Variants of a nanobody against bacterial dihydrofolate reductase

The target was a bacterial dihydrofolate reductase: MKISLIVAMSSNHTIGLGGQMPWHLSADLKRFKQITMGYPIIMGRLTFESIMRPLPGRTNIIVSRNPAYKAEGCIVVDSVETAVSRACQLADEAFVIGGAALYESTLPFADTLYITRINQVFDGDTFFPNFDCKNWAEVEREDVLDDAAVSFTYRFLKLQKTLR

The starting binder was a 120-residue nanobody: QVQLVESGGGLVQAGGSLRLSCAASGFDVGFRPMAWYRQAPGKQRELVAAIYVLGEIEYADFVKGRFTISRGNAKNTVYLQMNSLSVEDTAVYYCATKDSRSRGITFDYWGQGTQVTVSS

Predicted structure:
């Protein structure tokens, strides 16, 4: 079972400010859909409540410690371990899509990081957890320097864990 | 501070078209779920269309392809293009959003509304 994290972050590792991303990048949303389509996705309750609906074409798994929490069209589980177990029954890969607490709890056993790196500093109150770059090898990279829809450059990265 | 200001309502003959606009301030429309609701006299407010954070769009069954929701990110505005209007579309139309940090999956912040009146 392969566990992948997928995230967009700024050069200072900001992933959010006041419950939302401080940038709009439609290319990232298209890439997110392309990478995750057909696979289980795992998210925290607040992330689900920000998207408000299950994402089509993917099994939506929500981690919540509230035993009364319900989300129509989703699988609700009470732990990351249960979320991974349920995803394993459905596919050979699952994607953790946020938020910050879920990234932090899953990063120690993640196999792959799909990172969109926004090449600009953004103020934020929510950050991607620190990780030791010695444990990760860059296996794919695409630099985007000329997207007219935004004022910044960015890159898509795929990192794979070198040791488990 | 979050504000939503609707415009573009008015009187139109059946079969006609209107384009509603919702100008937002205090947040980026690209990164919050946005919706149009309507309320006819004596009826409950009902969803017309929604556009969600990751780009998914939902229309109420009664829309039947006549309306299109869209974002204009450069103007921080959400639109509702309404075509083939009928008398049953007469209502106050409200723009709505949800704070990504608020609990639940319901729209919880509203504009003042714009009146749409369709005459036969």

Residues are numbered sequentially along each chain, not by an antibody scheme. All structures and binding outcomes were computed, and none was measured.

The site centred on the target's Met52, which was touched by all three binding loops of the nanobody, CDR1 to CDR3. Around it, CDR1 met the target loop from Met21 to His24, CDR2 lay along target residues Ile51 to Pro56, and CDR3 reached the target's Gly18, Gly19 and the helix bearing Arg45, Phe48 and Glu49. Each round mutated the best design so far, called the parent sequence.

Round 1 combined R103T and I105T in CDR3. Arg103 had rested against the target's Arg45 despite their like charges, and Ile105 against its Phe48, Glu49 and Met52. Predicted affinity decreased sharply, and no reliable binding geometry emerged. The shorter, polar threonines may have covered less surface, though their effects could not be separated.

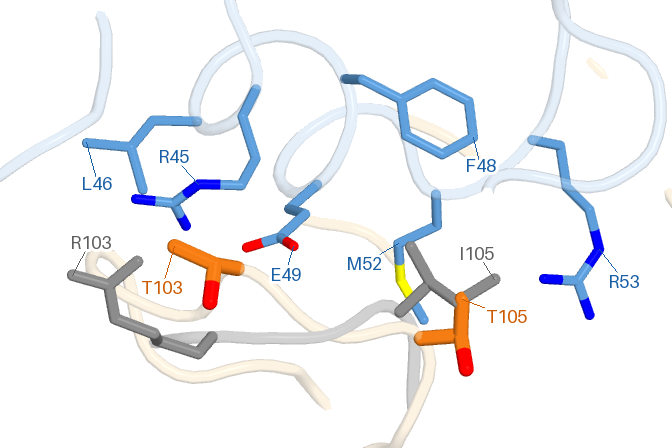
R103T and I105T laid onto the parent's pose near target Arg45, Phe48 and Met52, with old side chains gray, new ones orange and target residues blue. Dashes in these pictures mark polar contacts in a single prediction; a bond that most other predictions lack is treated as absent in the text.

Round 2 made I105S alone, again replacing the isoleucine beside target Phe48 and Met52. It was expected to hurt greatly, and the nanobody could not be placed with confidence. Serine probably offered too little nonpolar surface for these hydrophobic neighbours.

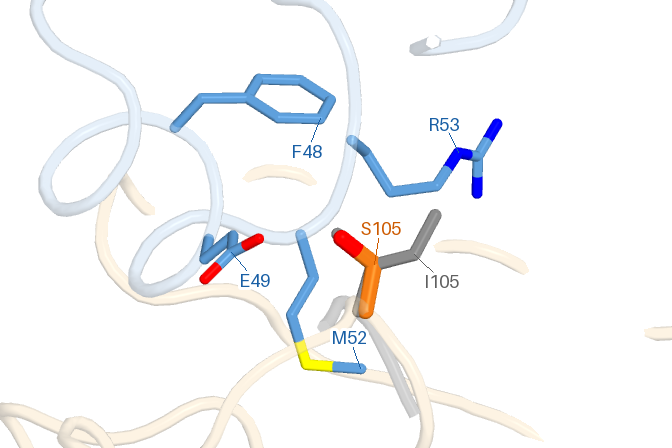
I105S beside target Phe48, Glu49 and Met52.

Round 3 paired E56D in CDR2 with K98I in CDR3. Glu56 had touched the target's Pro56, and Lys98 its Glu49 and Met52. The variant was far inferior by the score and had no dependable pose. Both side chains lost reach, and a positive charge near an acidic residue disappeared, any of which could have mattered.

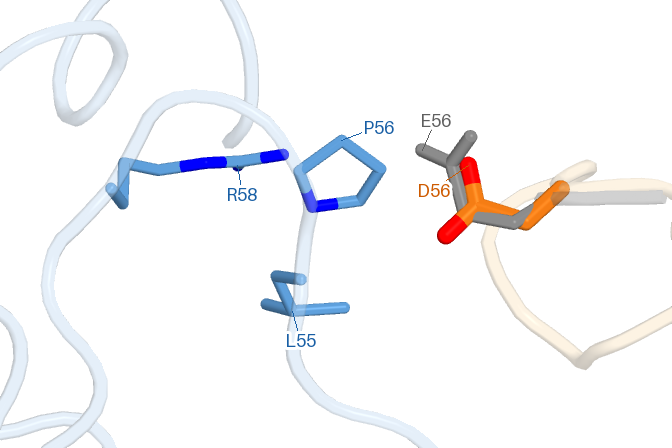
E56D overlaid on the parent's pose near target Pro56 and Arg58.

Round 4 replaced two aromatic residues through F31A and F107I. Phe31 in CDR1 had lain against target Met21, Trp23 and His24, and Phe107 in CDR3 against target Met52. Together the mutations were predicted to diminish binding severely. The pose became uncertain, plausibly because packing was lost at one or both patches.

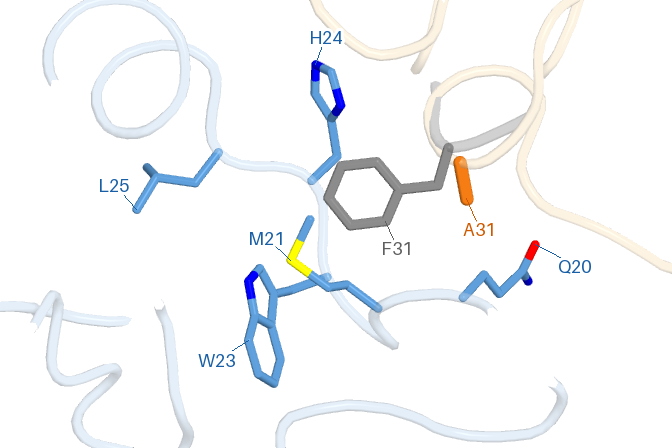
F31A overlaid on the parent's pose near target Met21, Trp23 and His24.

In round 5, R103S alone removed the arginine facing the target's Arg45. Predicted affinity decreased steeply, leaving no trustworthy model of the complex. Arginines can stack despite their charge, and in this parent that contact may have outweighed the repulsion.

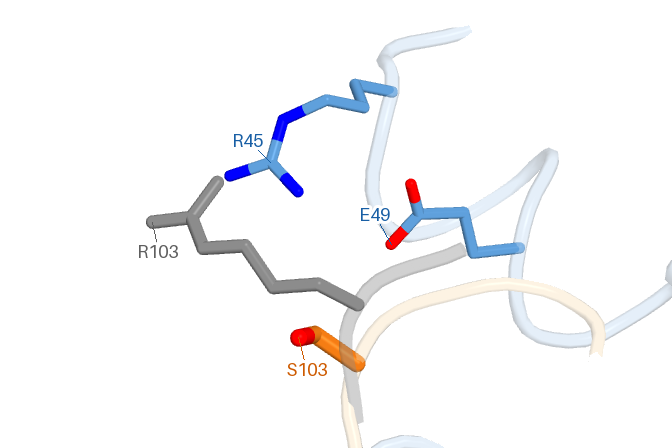
R103S beside target Arg45 and Glu49.

Round 6 applied K98V to the lysine lying against target Glu49 and Met52. This was expected to hurt badly, and the new contacts could not be assigned. A short, branched side chain probably could not match the reach of lysine or its attraction to the glutamate.

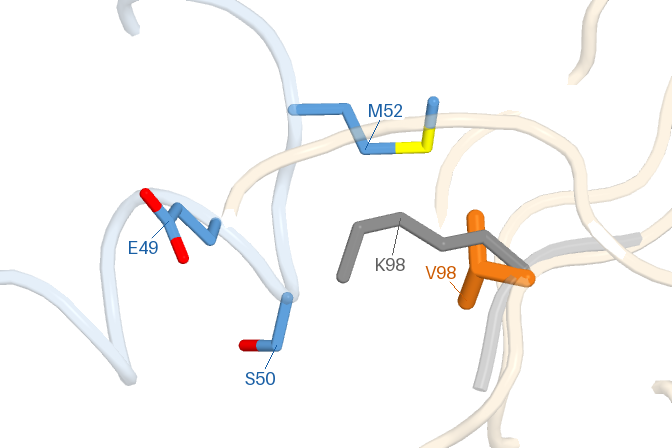
K98V overlaid on the parent's pose near target Glu49 and Met52.

Round 7 introduced E58D in CDR2, where Glu58 had formed a salt bridge with the target's Arg53. The result was far inferior by the score, with no settled pose. Aspartate kept the charge but was one methylene shorter, suggesting that the bridge depended on length.

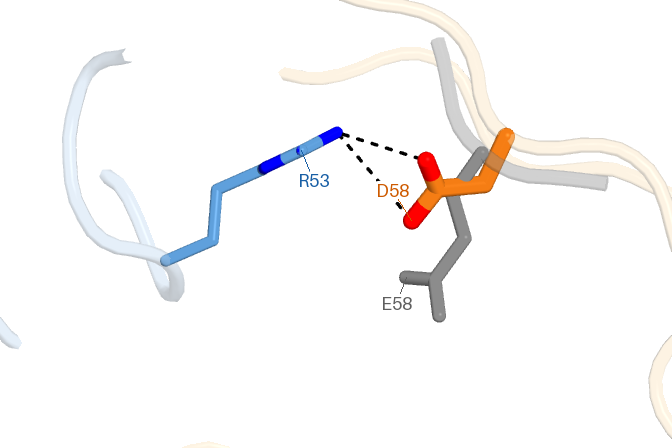
E58D beside target Arg53.

Round 8 tested R103Y at the binder's contact with target Arg45. It was predicted to diminish binding greatly and gave no reliable complex. An aromatic ring can pair with a cation, but here it apparently could not stand in for the flexible arginine.

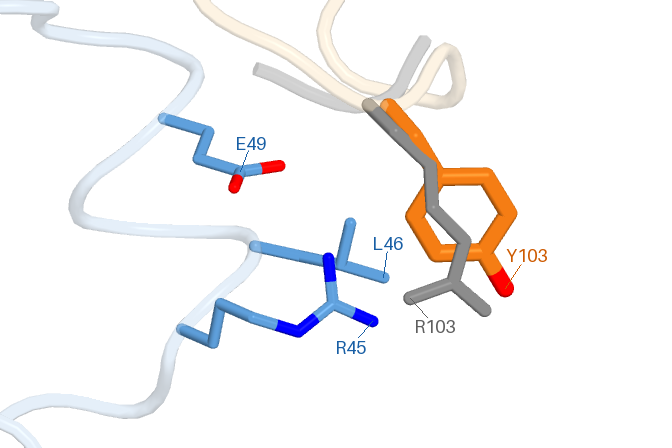
R103Y beside target Arg45, Leu46 and Glu49.

Round 9 combined R101V and R103D in CDR3. Arg101 had covered target Gly18 and Gly19, hydrogen-bonding to the backbone of the former, while Arg103 had met target Arg45. Predicted affinity decreased markedly. Aspartate offered a complementary charge, but the pose was too uncertain to show a salt bridge, and the loss of either arginine could have been responsible.

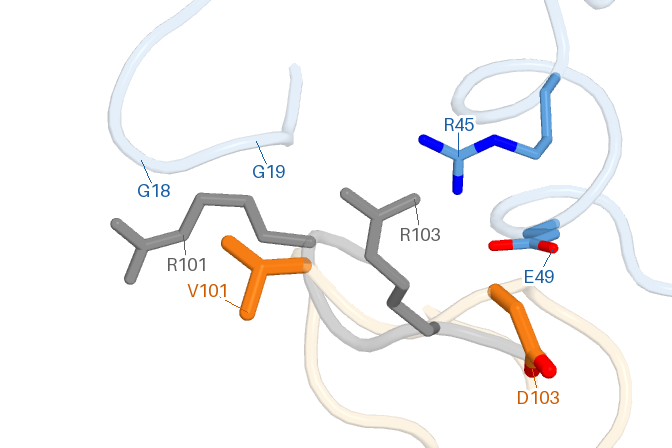
R101V and R103D overlaid on the parent's pose near target Gly18, Gly19 and Arg45.

Round 10 made P33I in CDR1 and G104R in CDR3. Pro33 had touched the target's Met52, and the backbone of Gly104 had hydrogen-bonded to its Glu49. The pair was expected to hurt severely and yielded no convincing pose. Proline and glycine both have unusual backbone preferences, so either replacement may have distorted a loop.

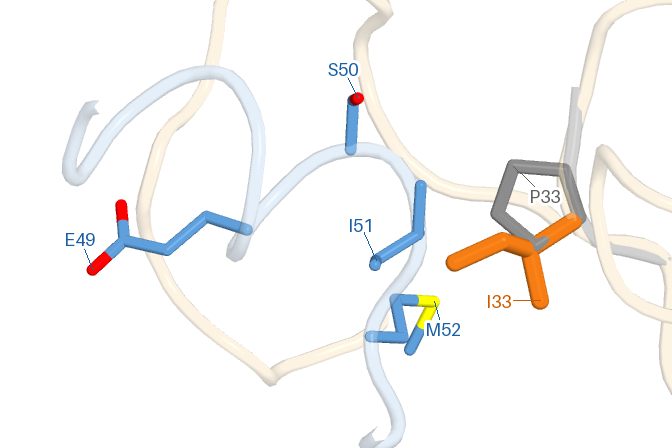
P33I overlaid on the parent's pose near target Ile51 and Met52.

Round 11 introduced G30L in CDR1, where the glycine had only grazed the target's His24. Predicted affinity increased greatly, and the variant became the parent sequence. Leu30 lay against the histidine, probably burying surface that glycine had left open. Elsewhere, the binder's Val53 gained contact with target Ile51, and its Phe31 lost contact with target Met21.

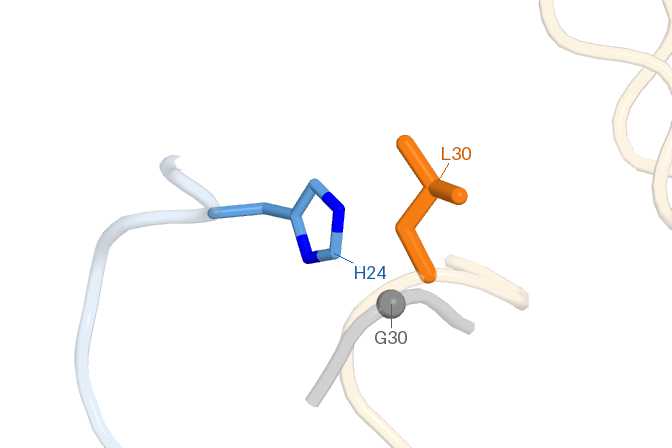
G30L beside target His24.

Round 12 made Y52W in CDR2. Tyr52 had pressed against target Met52 and Arg53 and hydrogen-bonded to the latter. The variant was far inferior by the score. Trp52 kept only the packing against Arg53, and the nanobody shifted: its Phe31 left target Trp23 and His24 for Gln20, and its Arg103 drew away from target Arg45. The larger ring probably did not fit where tyrosine had.

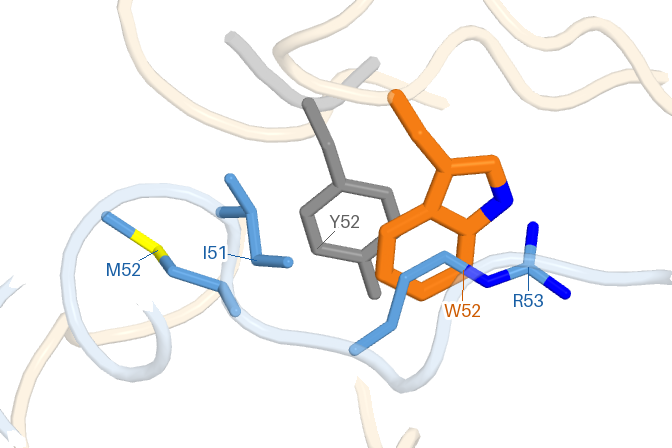
Y52W beside target Ile51, Met52 and Arg53.

In round 13, G104H replaced the CDR3 glycine whose backbone bonded to target Glu49. It was predicted to diminish binding strongly, and no dependable pose remained. This position may have lacked room for a bulky side chain, or required a backbone shape peculiar to glycine.

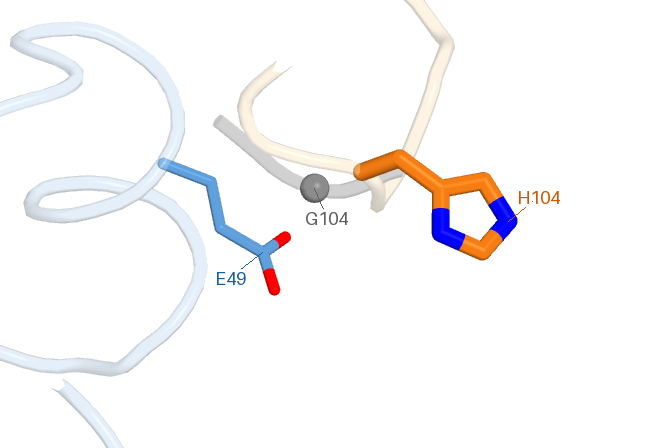
G104H beside target Glu49.

Round 14 paired S102A with I105V in CDR3. Ser102 had brushed target Glu49, while Ile105 had covered target Phe48, Glu49 and Met52 and made a backbone hydrogen bond to target Arg53. The pair was predicted to boost binding, and both mutations were carried forward. Ala102 and Val105 kept the same contacts, which therefore explained neither the gain nor which mutation supplied it.

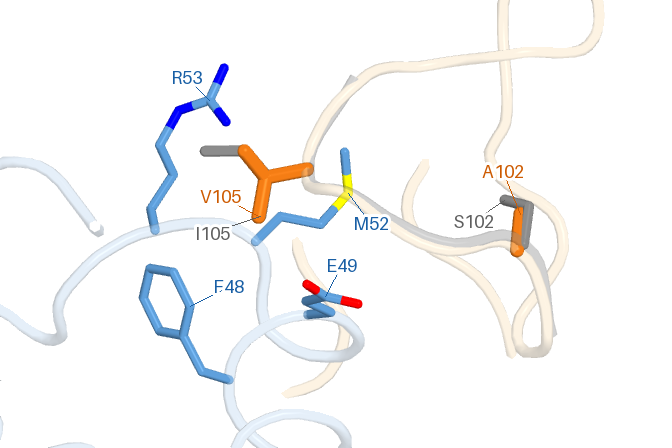
S102A and I105V beside target Phe48, Glu49, Met52 and Arg53.

Round 15 combined R103S and V105T, at the contacts with target Arg45 and with the patch around target Phe48. Predicted affinity was about unchanged, and the parent sequence was retained. Ser103 only skimmed target Arg45 and Glu49, Thr105 preserved the contacts of the similarly shaped valine, and the binder's Arg101 lost a salt bridge to target Asp125. Since R103S had been costly in round 5, the intervening mutations may have made the interface more tolerant.

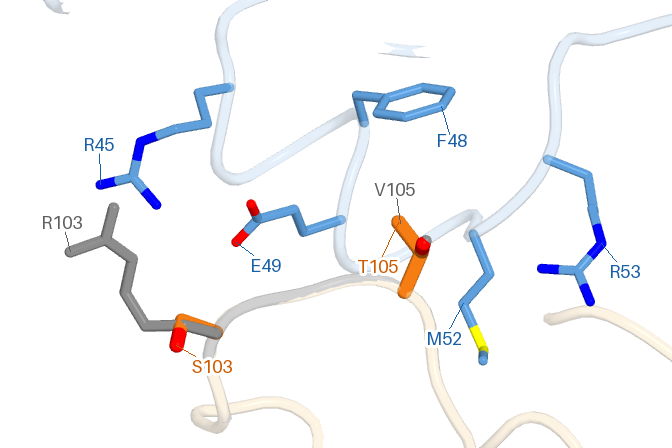
R103S and V105T beside target Arg45, Phe48 and Met52.

Round 16 made F31L and R32L in CDR1. In this parent Phe31 lay against target Pro22, Trp23 and His24, and Arg32 scarcely reached target Gln20. The variant was superior by the score and became the parent sequence. Leu31 kept all three contacts, Leu32 settled against Gln20, and the backbone of Leu30 gained a hydrogen bond to target His24. A closer CDR1 fit may have outweighed the contacts that CDR3 lost with target Gln20, Arg53 and Asp125, although neither mutation could be credited alone.

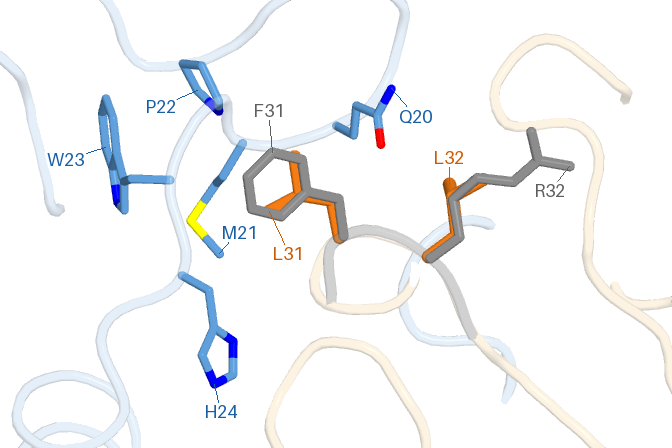
F31L and R32L beside target residues Gln20 to His24.

Round 17 combined L32I and K98W, at residues that had touched target Gln20 and Met52, respectively. They were expected to hurt greatly, and the binding geometry was unresolved. Tryptophan may have crowded the methionine, consistent with a preference for lysine at binder position 98, but isoleucine could also have contributed.

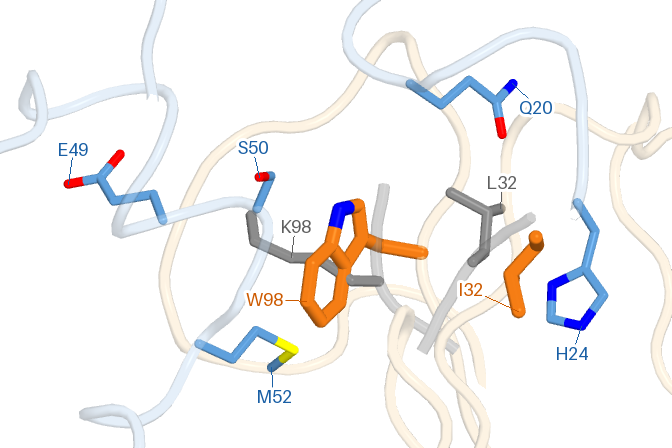
L32I and K98W overlaid on the parent's pose near target Gln20, Glu49 and Met52.

Round 18 paired the reversion L32R with T106G in CDR3. Leu32 had rested on target Gln20, and Thr106 had made marginal contact with target Met52. The variant was about level by the score and was not adopted. Arg32 hydrogen-bonded to Gln20, the binder's Ser100 regained contact with that residue, and Gly106 remained marginal. A polar contact may have compensated for the lost leucine packing.

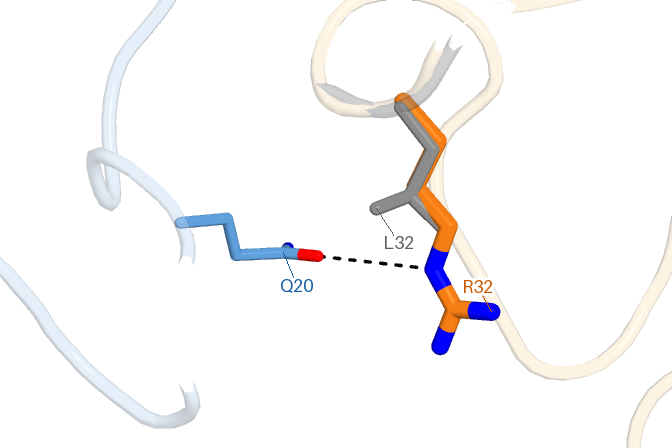
L32R beside target Gln20.

The best design was that of round 16, carrying G30L, F31L, R32L, S102A and I105V. Its interface was modelled with confidence, and its predicted affinity was far above that of the starting nanobody.

Its sequence was: QVQLVESGGGLVQAGGSLRLSCAASGFDVLLLPMAWYRQAPGKQRELVAAIYVLGEIEYADFVKGRFTISRGNAKNTVYLQMNSLSVEDTAVYYCATKDSRARGVTFDYWGQGTQVTVSS

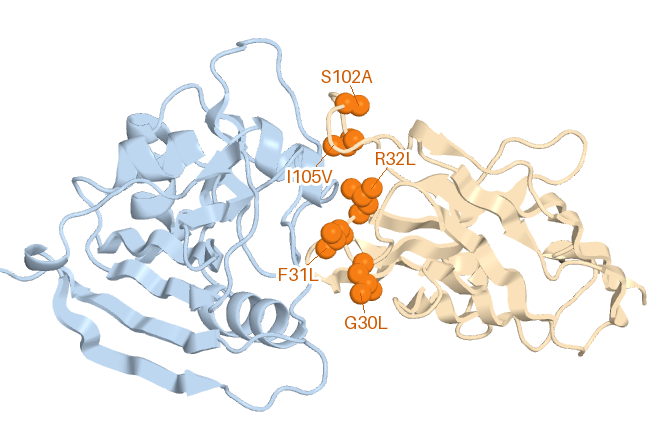
The final complex, with the target pale blue, the binder pale orange and side chains that differ from the start as orange spheres.

Overall, the predictions favored a binder that enclosed the target's Met52 with Pro33, Tyr52, Lys98, Val105 and Phe107, and held its Arg53 with Tyr52 and a full-length glutamate at position 58. In CDR1, leucine at 30 against target His24 gave the clearest single gain. Leucine or phenylalanine served at binder position 31, and leucine or arginine at 32, with two leucines in the best design. Position 105 suited a compact, branched side chain against target Phe48 and Met52.

The predictions argued against shortening the binder's Lys98 or Glu58, enlarging Tyr52 to tryptophan, adding bulk at Gly104 or placing serine at 105. They also gave no reason to remove Arg103 merely because it faced a like charge, since no variant lacking it was superior to its parent by the score.